Let's begin on the surface the binder covers: a mostly helical patch of ATP synthase subunit delta from Anaerofustis, where leucines, valines and phenylalanines lie among charged side chains.

Here is the target: MSSASYRYAYSLSELCIEENMMEVVYKEFTDFYELLNKSEELYTLLSDETFKKEDKKRVIDNVFDKDDNIMLKNFLFLLVDKNRIGEIKLIYLDFKNLYLEHSGILNVEVKSANELSEELIGSLKNKLSDKFNKKIILSKSVDKNIIGGMILYINGKMIDLSVKNELDMIKRQLKETKIV

And here is our starting minibinder, 66 residues long: DKKLKELLEKLKKFGNDEMDMKMKKILISLFAIIEKKKEEGADEEDIKKYEKIYEKIMEELKERSQ

Folding the sequences together gives this model.
């Protein structure tokens, strides 16, 4: 992963998020990536600087439909102008990772000292889904070595303090409901 | 005009899935680029680079149809 490759992919991903076009652009970029993998000579044409930029852009323009892919097509034209189109396969892989992070399912593991009620699990799942706007797959386990409370892992990483505070508020809210 | 019509007839013999259609569009673009270079009297080695790409992509499309 080169720093330049990632920055191009990140810029495209941010624009896609802002314009709500992530799914469309990801599908079209994936199709273009597959075309490049199936045609070594197309990749050679695009990546070899001895071919004229005008000709590269004409080939790219004709592959995309007139009304589709204006965002991706303009991005590819930018890469041609900057002599970066040779990195297009790396840029796609970085974009794919950013797409998956944006659109993927969050795998959440909850470890607790005591078995958690189904009500608490349901509330936690709903809160995480609302916070991250993603589909939550939640698994739970009991670890008696945990001294009070619970520990959350999202995609294998421990949760930062901001999510911890939110979880503390949920616990407090649920206790108040039981008291009443 | 006549050369373009011959190309289009040749391309009809190959497959029509989404990938095939993209390869056909690429071949049409390269054909137009090559013909323009020939009309402008471009360097023969420059034209041969584009013709080599064109021929290889044509073979790739043909292989998909077998």
């Amino acid at each position: 992963m080169s720093s330049a490759s990632y920055r191009y992919a990140y810029s495209l991903s941010e624009l896609c998020i802002e314009e709500n076009m992530m799914e469309v652009v990801y599908k079209e970029f994936t199709d273009f990536y597959e075309l490049l993998n199936k045609s070594e000579e197309l990749y050679t044409l695009l990546s070899d600087e001895t071919f004229k930029k005008e000709d590269k852009k004409r080939v790219i323009d004709n592959v995309f439909d007139k009304d589709d892919n204006i965002m991706l097509k303009n991005f590819l034209f930018l890469l041609v102008d900057k002599n970066r189109i040779g990195e297009i396969k790396l840029i796609y892989l970085d974009f794919k990772n950013l797409y998956l992070e944006h659109s993927g399912i969050l795998n959440v593991e909850v470890k607790s000292a005591n078995e958690l009620s189904e009500e608490l699990i349901g509330s936690l799942k709903n809160k995480l889904s609302d916070k991250f706007n993603k589909k939550i797959i939640l698994s739970k386990s009991v670890d008696k070595n945990i001294i009070g409370g619970m520990i959350l892992y999202i995609n294998g990483k421990m949760i930062d303090l901001s999510v911890k505070n939110e979880l503390d508020m949920i616990k407090r809210q649920l206790k108040e409901t039981k008291i009443v | 005009d006549k050369k373009l019509k011959e190309l289009l007839e040749k391309l009809k013999k190959f497959g029509n899935d989404e990938m095939d259609m993209k390869m056909k569009k690429i071949l049409i673009s390269l054909f137009a680029i090559i013909e323009k270079k020939k009309e402008e009297g471009a360097d023969e080695e420059d034209i041969k680079k584009y013709e080599k790409i064109y021929e290889k992509i044509m073979e790739e499309l043909k292989e998909r149809s077998q």

Every structure and binding outcome you will meet is computed, not measured. The binder touches the target with its second and third helices. We compare each variant with the parent, the best design so far, and swaps always refer to the binder.

## Variant 1

K22M+M23L+K36Q is expected to leave binding as is. On helix 2, Met22 keeps lysine's contacts with target Leu35 and Val63 and adds Asp31 and Phe32. Leu23 settles against target Leu35, and Gln36 hydrogen-bonds to target Arg58. These extra contacts bring no evident benefit, so we keep the parent.

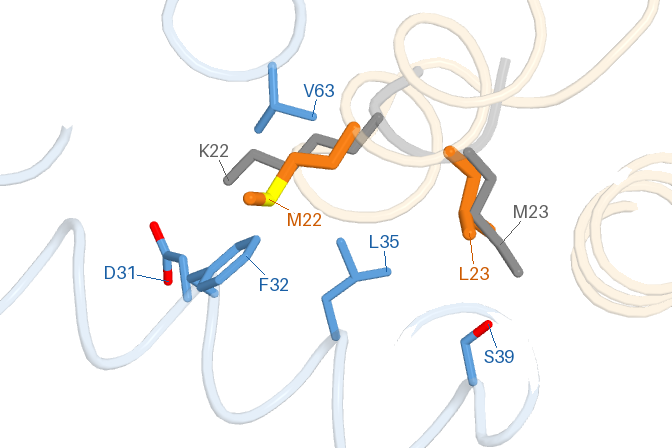
K22M+M23L near target Asp31, Phe32, Leu35 and Val63, with old side chains gray, new ones orange and target residues blue. Here and below, any dashes link polar atoms that lie close in one sampled model; some don't hold up in repeat predictions, and the text doesn't count them.

## Variant 2

In terms of predicted binding, M19E+I33V makes the binder far inferior to the parent. Met19 rests on target Glu34 and Leu35; glutamate trades that for a salt bridge to Lys38. Shortening binder Ile33 to valine loses target Arg58. Lost packing plausibly outweighs the new charge pair.

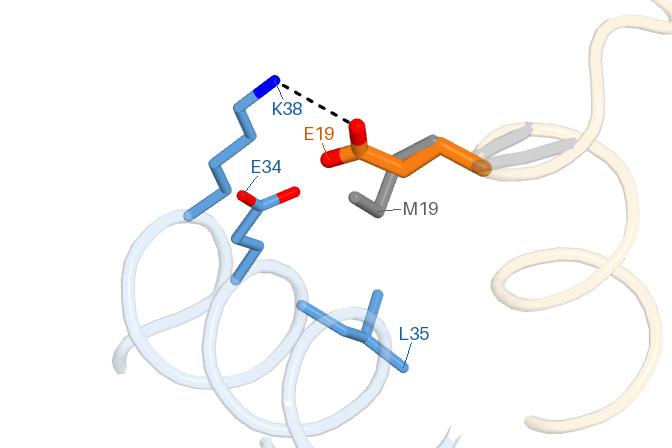
M19E beside target Glu34, Leu35 and Lys38.

## Variant 3

Given K48A+E60D, we would expect unaltered binding. Both sit on helix 3, where position 48 has no lasting contact either way. The shorter Asp60 loses glutamate's hydrogen bond to target Ser39, which suggests that bond is dispensable. The parent stays.

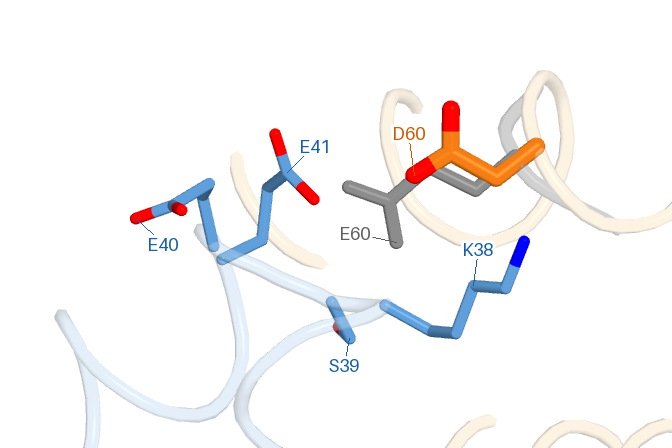
E60D beside target Ser39 and Glu41.

## Variant 4

A32L+Y50F+R64I is expected to weaken binding. On helix 3, Phe50 still lies against target Phe51 and Asp55 and gains Leu45, but without tyrosine's hydroxyl it cannot hydrogen-bond to Asp55 or the Lys52 backbone. Binder Leu32 and Ile64 hardly engage the target, so the hydroxyl is our suspect, though it is not tested alone.

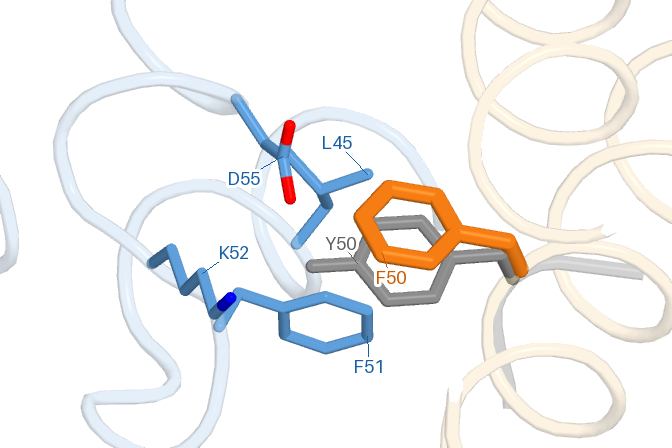
Y50F among target Leu45, Phe51, Lys52 and Asp55.

## Variant 5

E18N+K25L+K37N leaves predicted binding far inferior to the parent's. Binder Lys25, on helix 2, pairs with target Asp65 and has a backbone hydrogen bond to Asn62; leucine loses both. Asn37 hydrogen-bonds to target Lys52 but gives up a salt bridge to Asp55. Removing binder Glu18's charge near target Asp31 apparently cannot compensate.

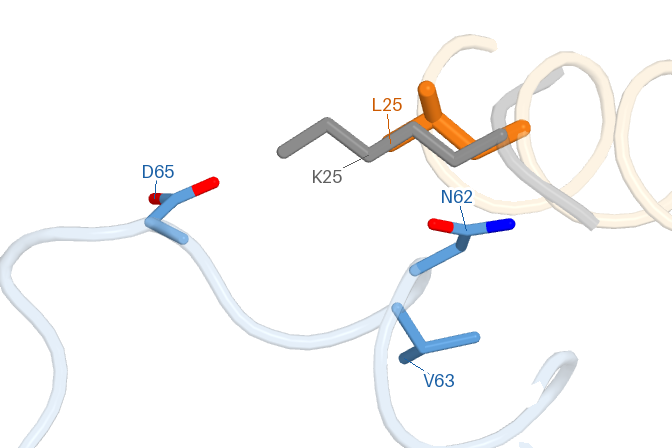
K25L beside target Asn62, Val63 and Asp65.

## Variant 6

Given K25Q+A32L+Y50R, we would expect greatly diminished binding. The binder cannot be placed reliably, so we have no new contacts to read. Losing binder Lys25's salt bridge and Tyr50's ring and hydroxyl is a possible cause.

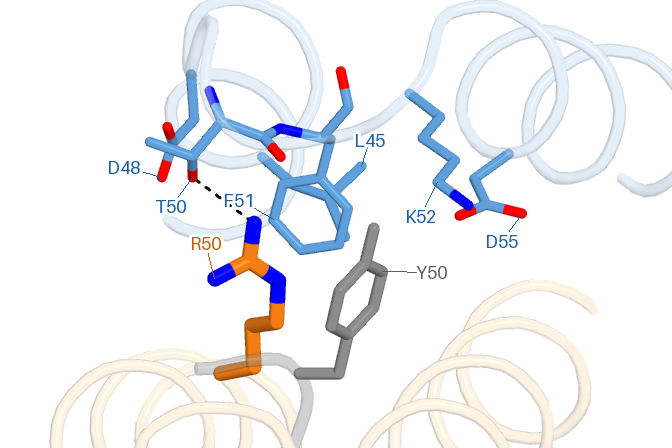
Y50R with target Leu45, Phe51, Lys52 and Asp55.

## Variant 7

M23S+A32D+K37R is expected to weaken binding. Arg37 keeps lysine's salt bridge to target Asp55 and adds Glu54, while Ser23 and Asp32 make little contact. Elsewhere, binder Met19 leaves target Glu34, and binder Lys49 loses its bond to the target's Thr50 backbone. These mixed changes don't clearly explain the decline.

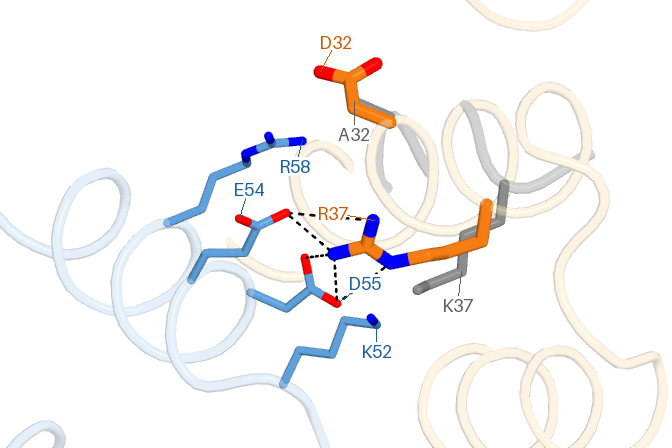
K37R+A32D near target Lys52, Glu54, Asp55 and Arg58.

## Variant 8

For binding the target, I26V+I57V is predicted to be on par with the parent, which we keep. Val26 holds on to target Leu42 and Val59 but no longer reaches Leu35 or Val63, and Val57 lets go of target Glu41. Both positions seem to tolerate a smaller branched side chain.

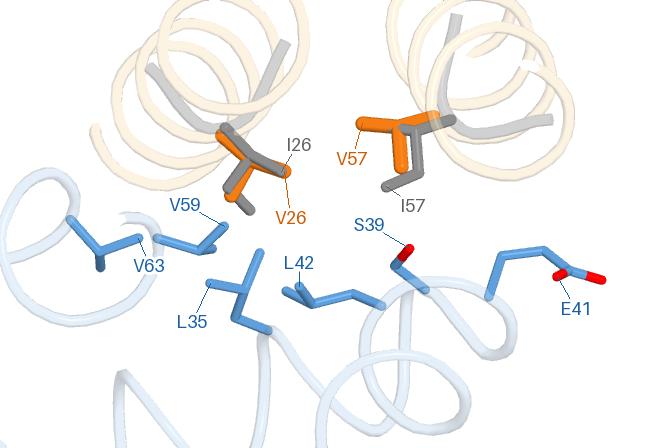
I26V+I57V with target Leu35, Glu41, Leu42, Val59 and Val63.

## Variant 9

Given K22L+K49R, expected binding is diminished. Leu22 gains target Asp31 but loses Val63, perhaps because a branched chain has less reach. On helix 3, Arg49 retains target Phe51 and a hydrogen bond to Thr50, but loses the bond to that residue's backbone. We cannot separate the two effects.

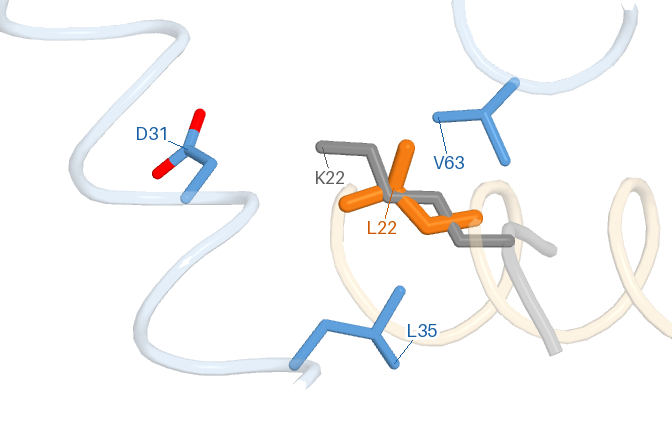
K22L near target Asp31, Leu35 and Val63.

## Variant 10

I26V+K49R is expected to improve binding. Val26 again sits on target Leu42 and Val59. This time Arg49 preserves lysine's hydrogen bonding to target Thr50, backbone included, and lies against Thr50 as well as Phe51. A closer fit to that loop may help, but each swap has appeared before without a gain, so context seems to matter. We carry both forward in the new parent.

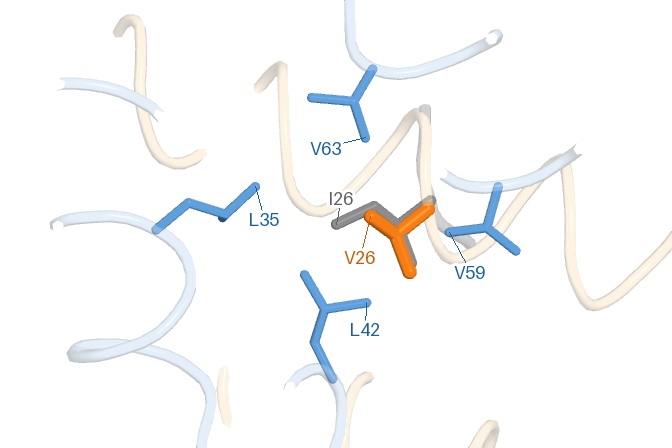
I26V among target Leu35, Leu42, Val59 and Val63.

## Variant 11

In modelled binding, E18N+Y50E+E60S falls far below the parent. Glu50 still touches target Phe51, but puts a negative charge beside Asp55, where tyrosine offered a hydrogen bond. Ser60 also gives up glutamate's bonds along target Ser39 to Glu41, and Asn18 only grazes target Asp31. Repulsion at binder position 50 probably contributes.

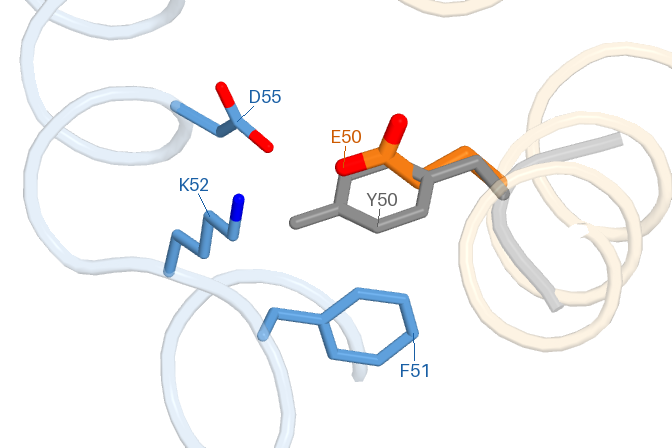
Y50E beside target Phe51, Lys52 and Asp55.

## Variant 12

Given Y50R+I57T+E60D, we would expect sharply diminished binding. No dependable arrangement emerges, just as in the earlier variant with Arg50. In the parent, Tyr50 lies on target Phe51 and Asp55, and Ile57 on target Glu41 and Leu42. More polar replacements may disrupt that packing.

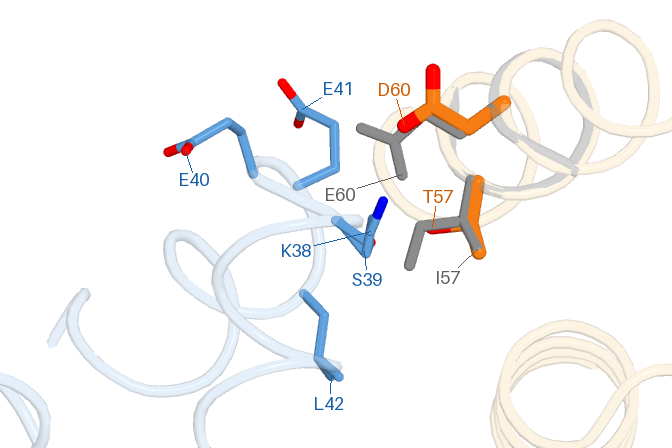
E60D+I57T laid onto the earlier design's pose, near target Ser39, Glu41 and Leu42.

## Variant 13

Y50K+I53M is expected to weaken binding greatly. Lys50 hydrogen-bonds to target Thr50 and stays on Phe51, but loses Asp55 despite their opposite charges. Met53 adds target Leu45 to isoleucine's contacts. Extra packing seems a poor substitute for the tyrosine.

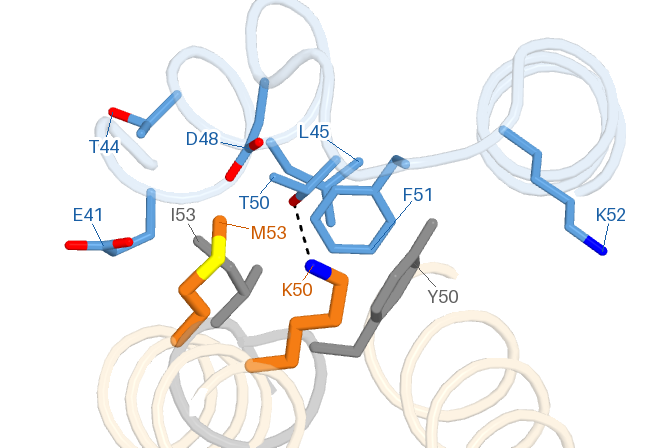
I53M+Y50K near target Thr44, Leu45, Thr50 and Phe51.

## Variant 14

As a predicted binder, K25T+S29M is far inferior to the parent. Thr25 still touches target Asn62, but the backbone hydrogen bond and the Asp65 salt bridge are gone. Met29 spreads over target Arg58, Val59 and Asn62, without serine's hydrogen bond to Asn62. The lost charge, the added bulk or both could be responsible.

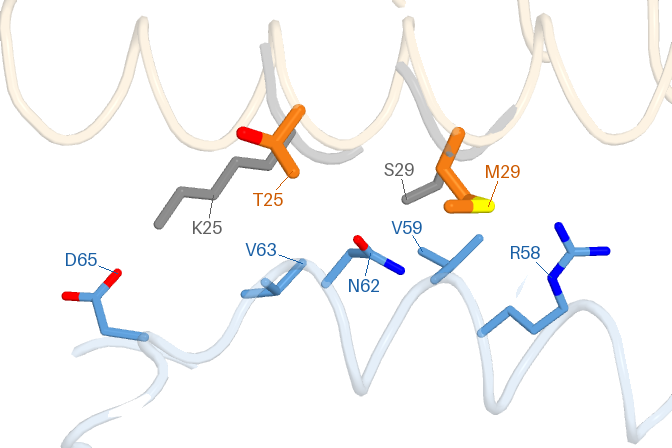
S29M+K25T beside target Arg58, Val59, Asn62 and Asp65.

## Variant 15

Given M19R+K22L+E60D, expected binding is diminished. Arg19 bonds to the backbone of target Lys38 but abandons Glu34 and Leu35, as glutamate did. Leu22 again misses target Val63, and Asp60 makes no stable contact. Poorer coverage of this nonpolar patch is a reasonable explanation.

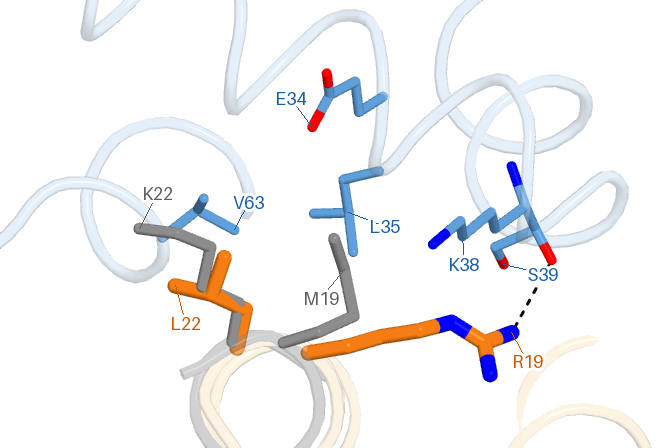
M19R+K22L near target Glu34, Leu35, Lys38 and Val63.

## Variant 16

K22M+S29A+E60D is expected to improve binding. Met22, unbranched like lysine but uncharged, keeps target Leu35 and Val63 and adds Asp31. Ala29 trades serine's hydrogen bond for a fit against target Arg58 and Asn62, alongside Val59. Asp60 sheds glutamate's hydrogen bonds. Only S29A is new to us, so it is tempting to credit it, but no variant isolates it. All three swaps are kept.

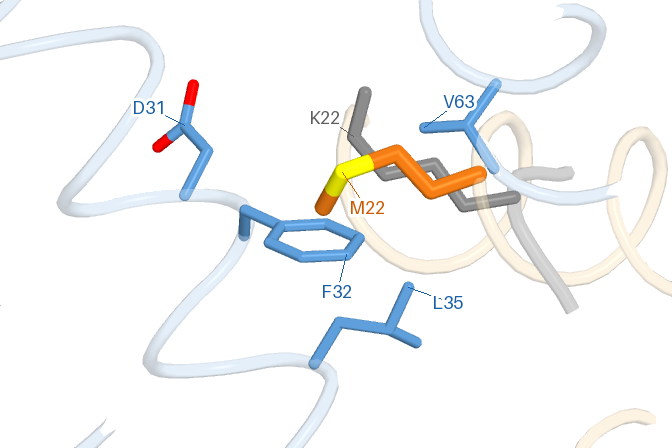
K22M among target Asp31, Phe32, Leu35 and Val63.

## What the target asks for

Our best design overall carries K22M+I26V+S29A+K49R+E60D and is predicted to bind far better than the start, with a confidently modelled interface.

Here is its sequence: DKKLKELLEKLKKFGNDEMDMMMKKVLIALFAIIEKKKEEGADEEDIKRYEKIYEKIMEDLKERSQ

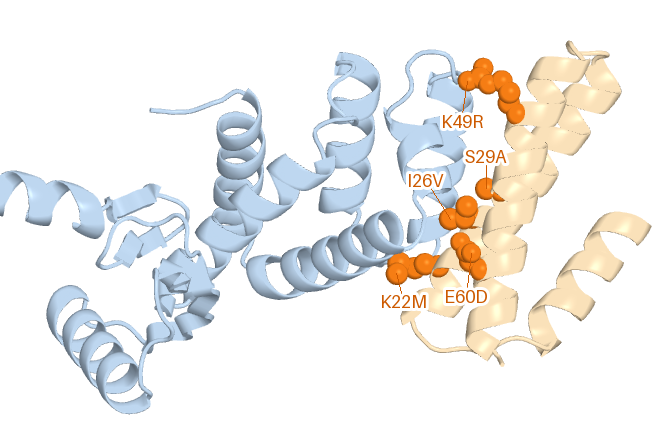
The whole final complex, target pale blue and binder pale orange, with side chains that differ from the start as orange spheres.

Because swaps always come in groups, our lessons are inferences. On binder helix 2, the predictions favor methionines at 19 and 22 over target Leu35, with Met22 extending to target Val63. They favor compact nonpolar side chains, Val26 and Ala29, against target Val59, and Ile33 against target Asp55 and Arg58. Around this packing, binder Lys25, Lys36 and Lys37 pair with target Asp65, Glu54 and Asp55, respectively.

On helix 3, they favor Tyr50 above all, its ring on target Phe51 and its hydroxyl bonded to Asp55. Beside it, Arg49 meets target Thr50 and Phe51, and Ile53 covers target Leu45. Hydrogen bonds from binder position 60 appear optional.

The predictions disfavor replacing binder Tyr50, especially with a charged residue, removing Lys25, putting a charge at 19, or using leucine at 22. In each case, contacts gained elsewhere fail to rescue the variant.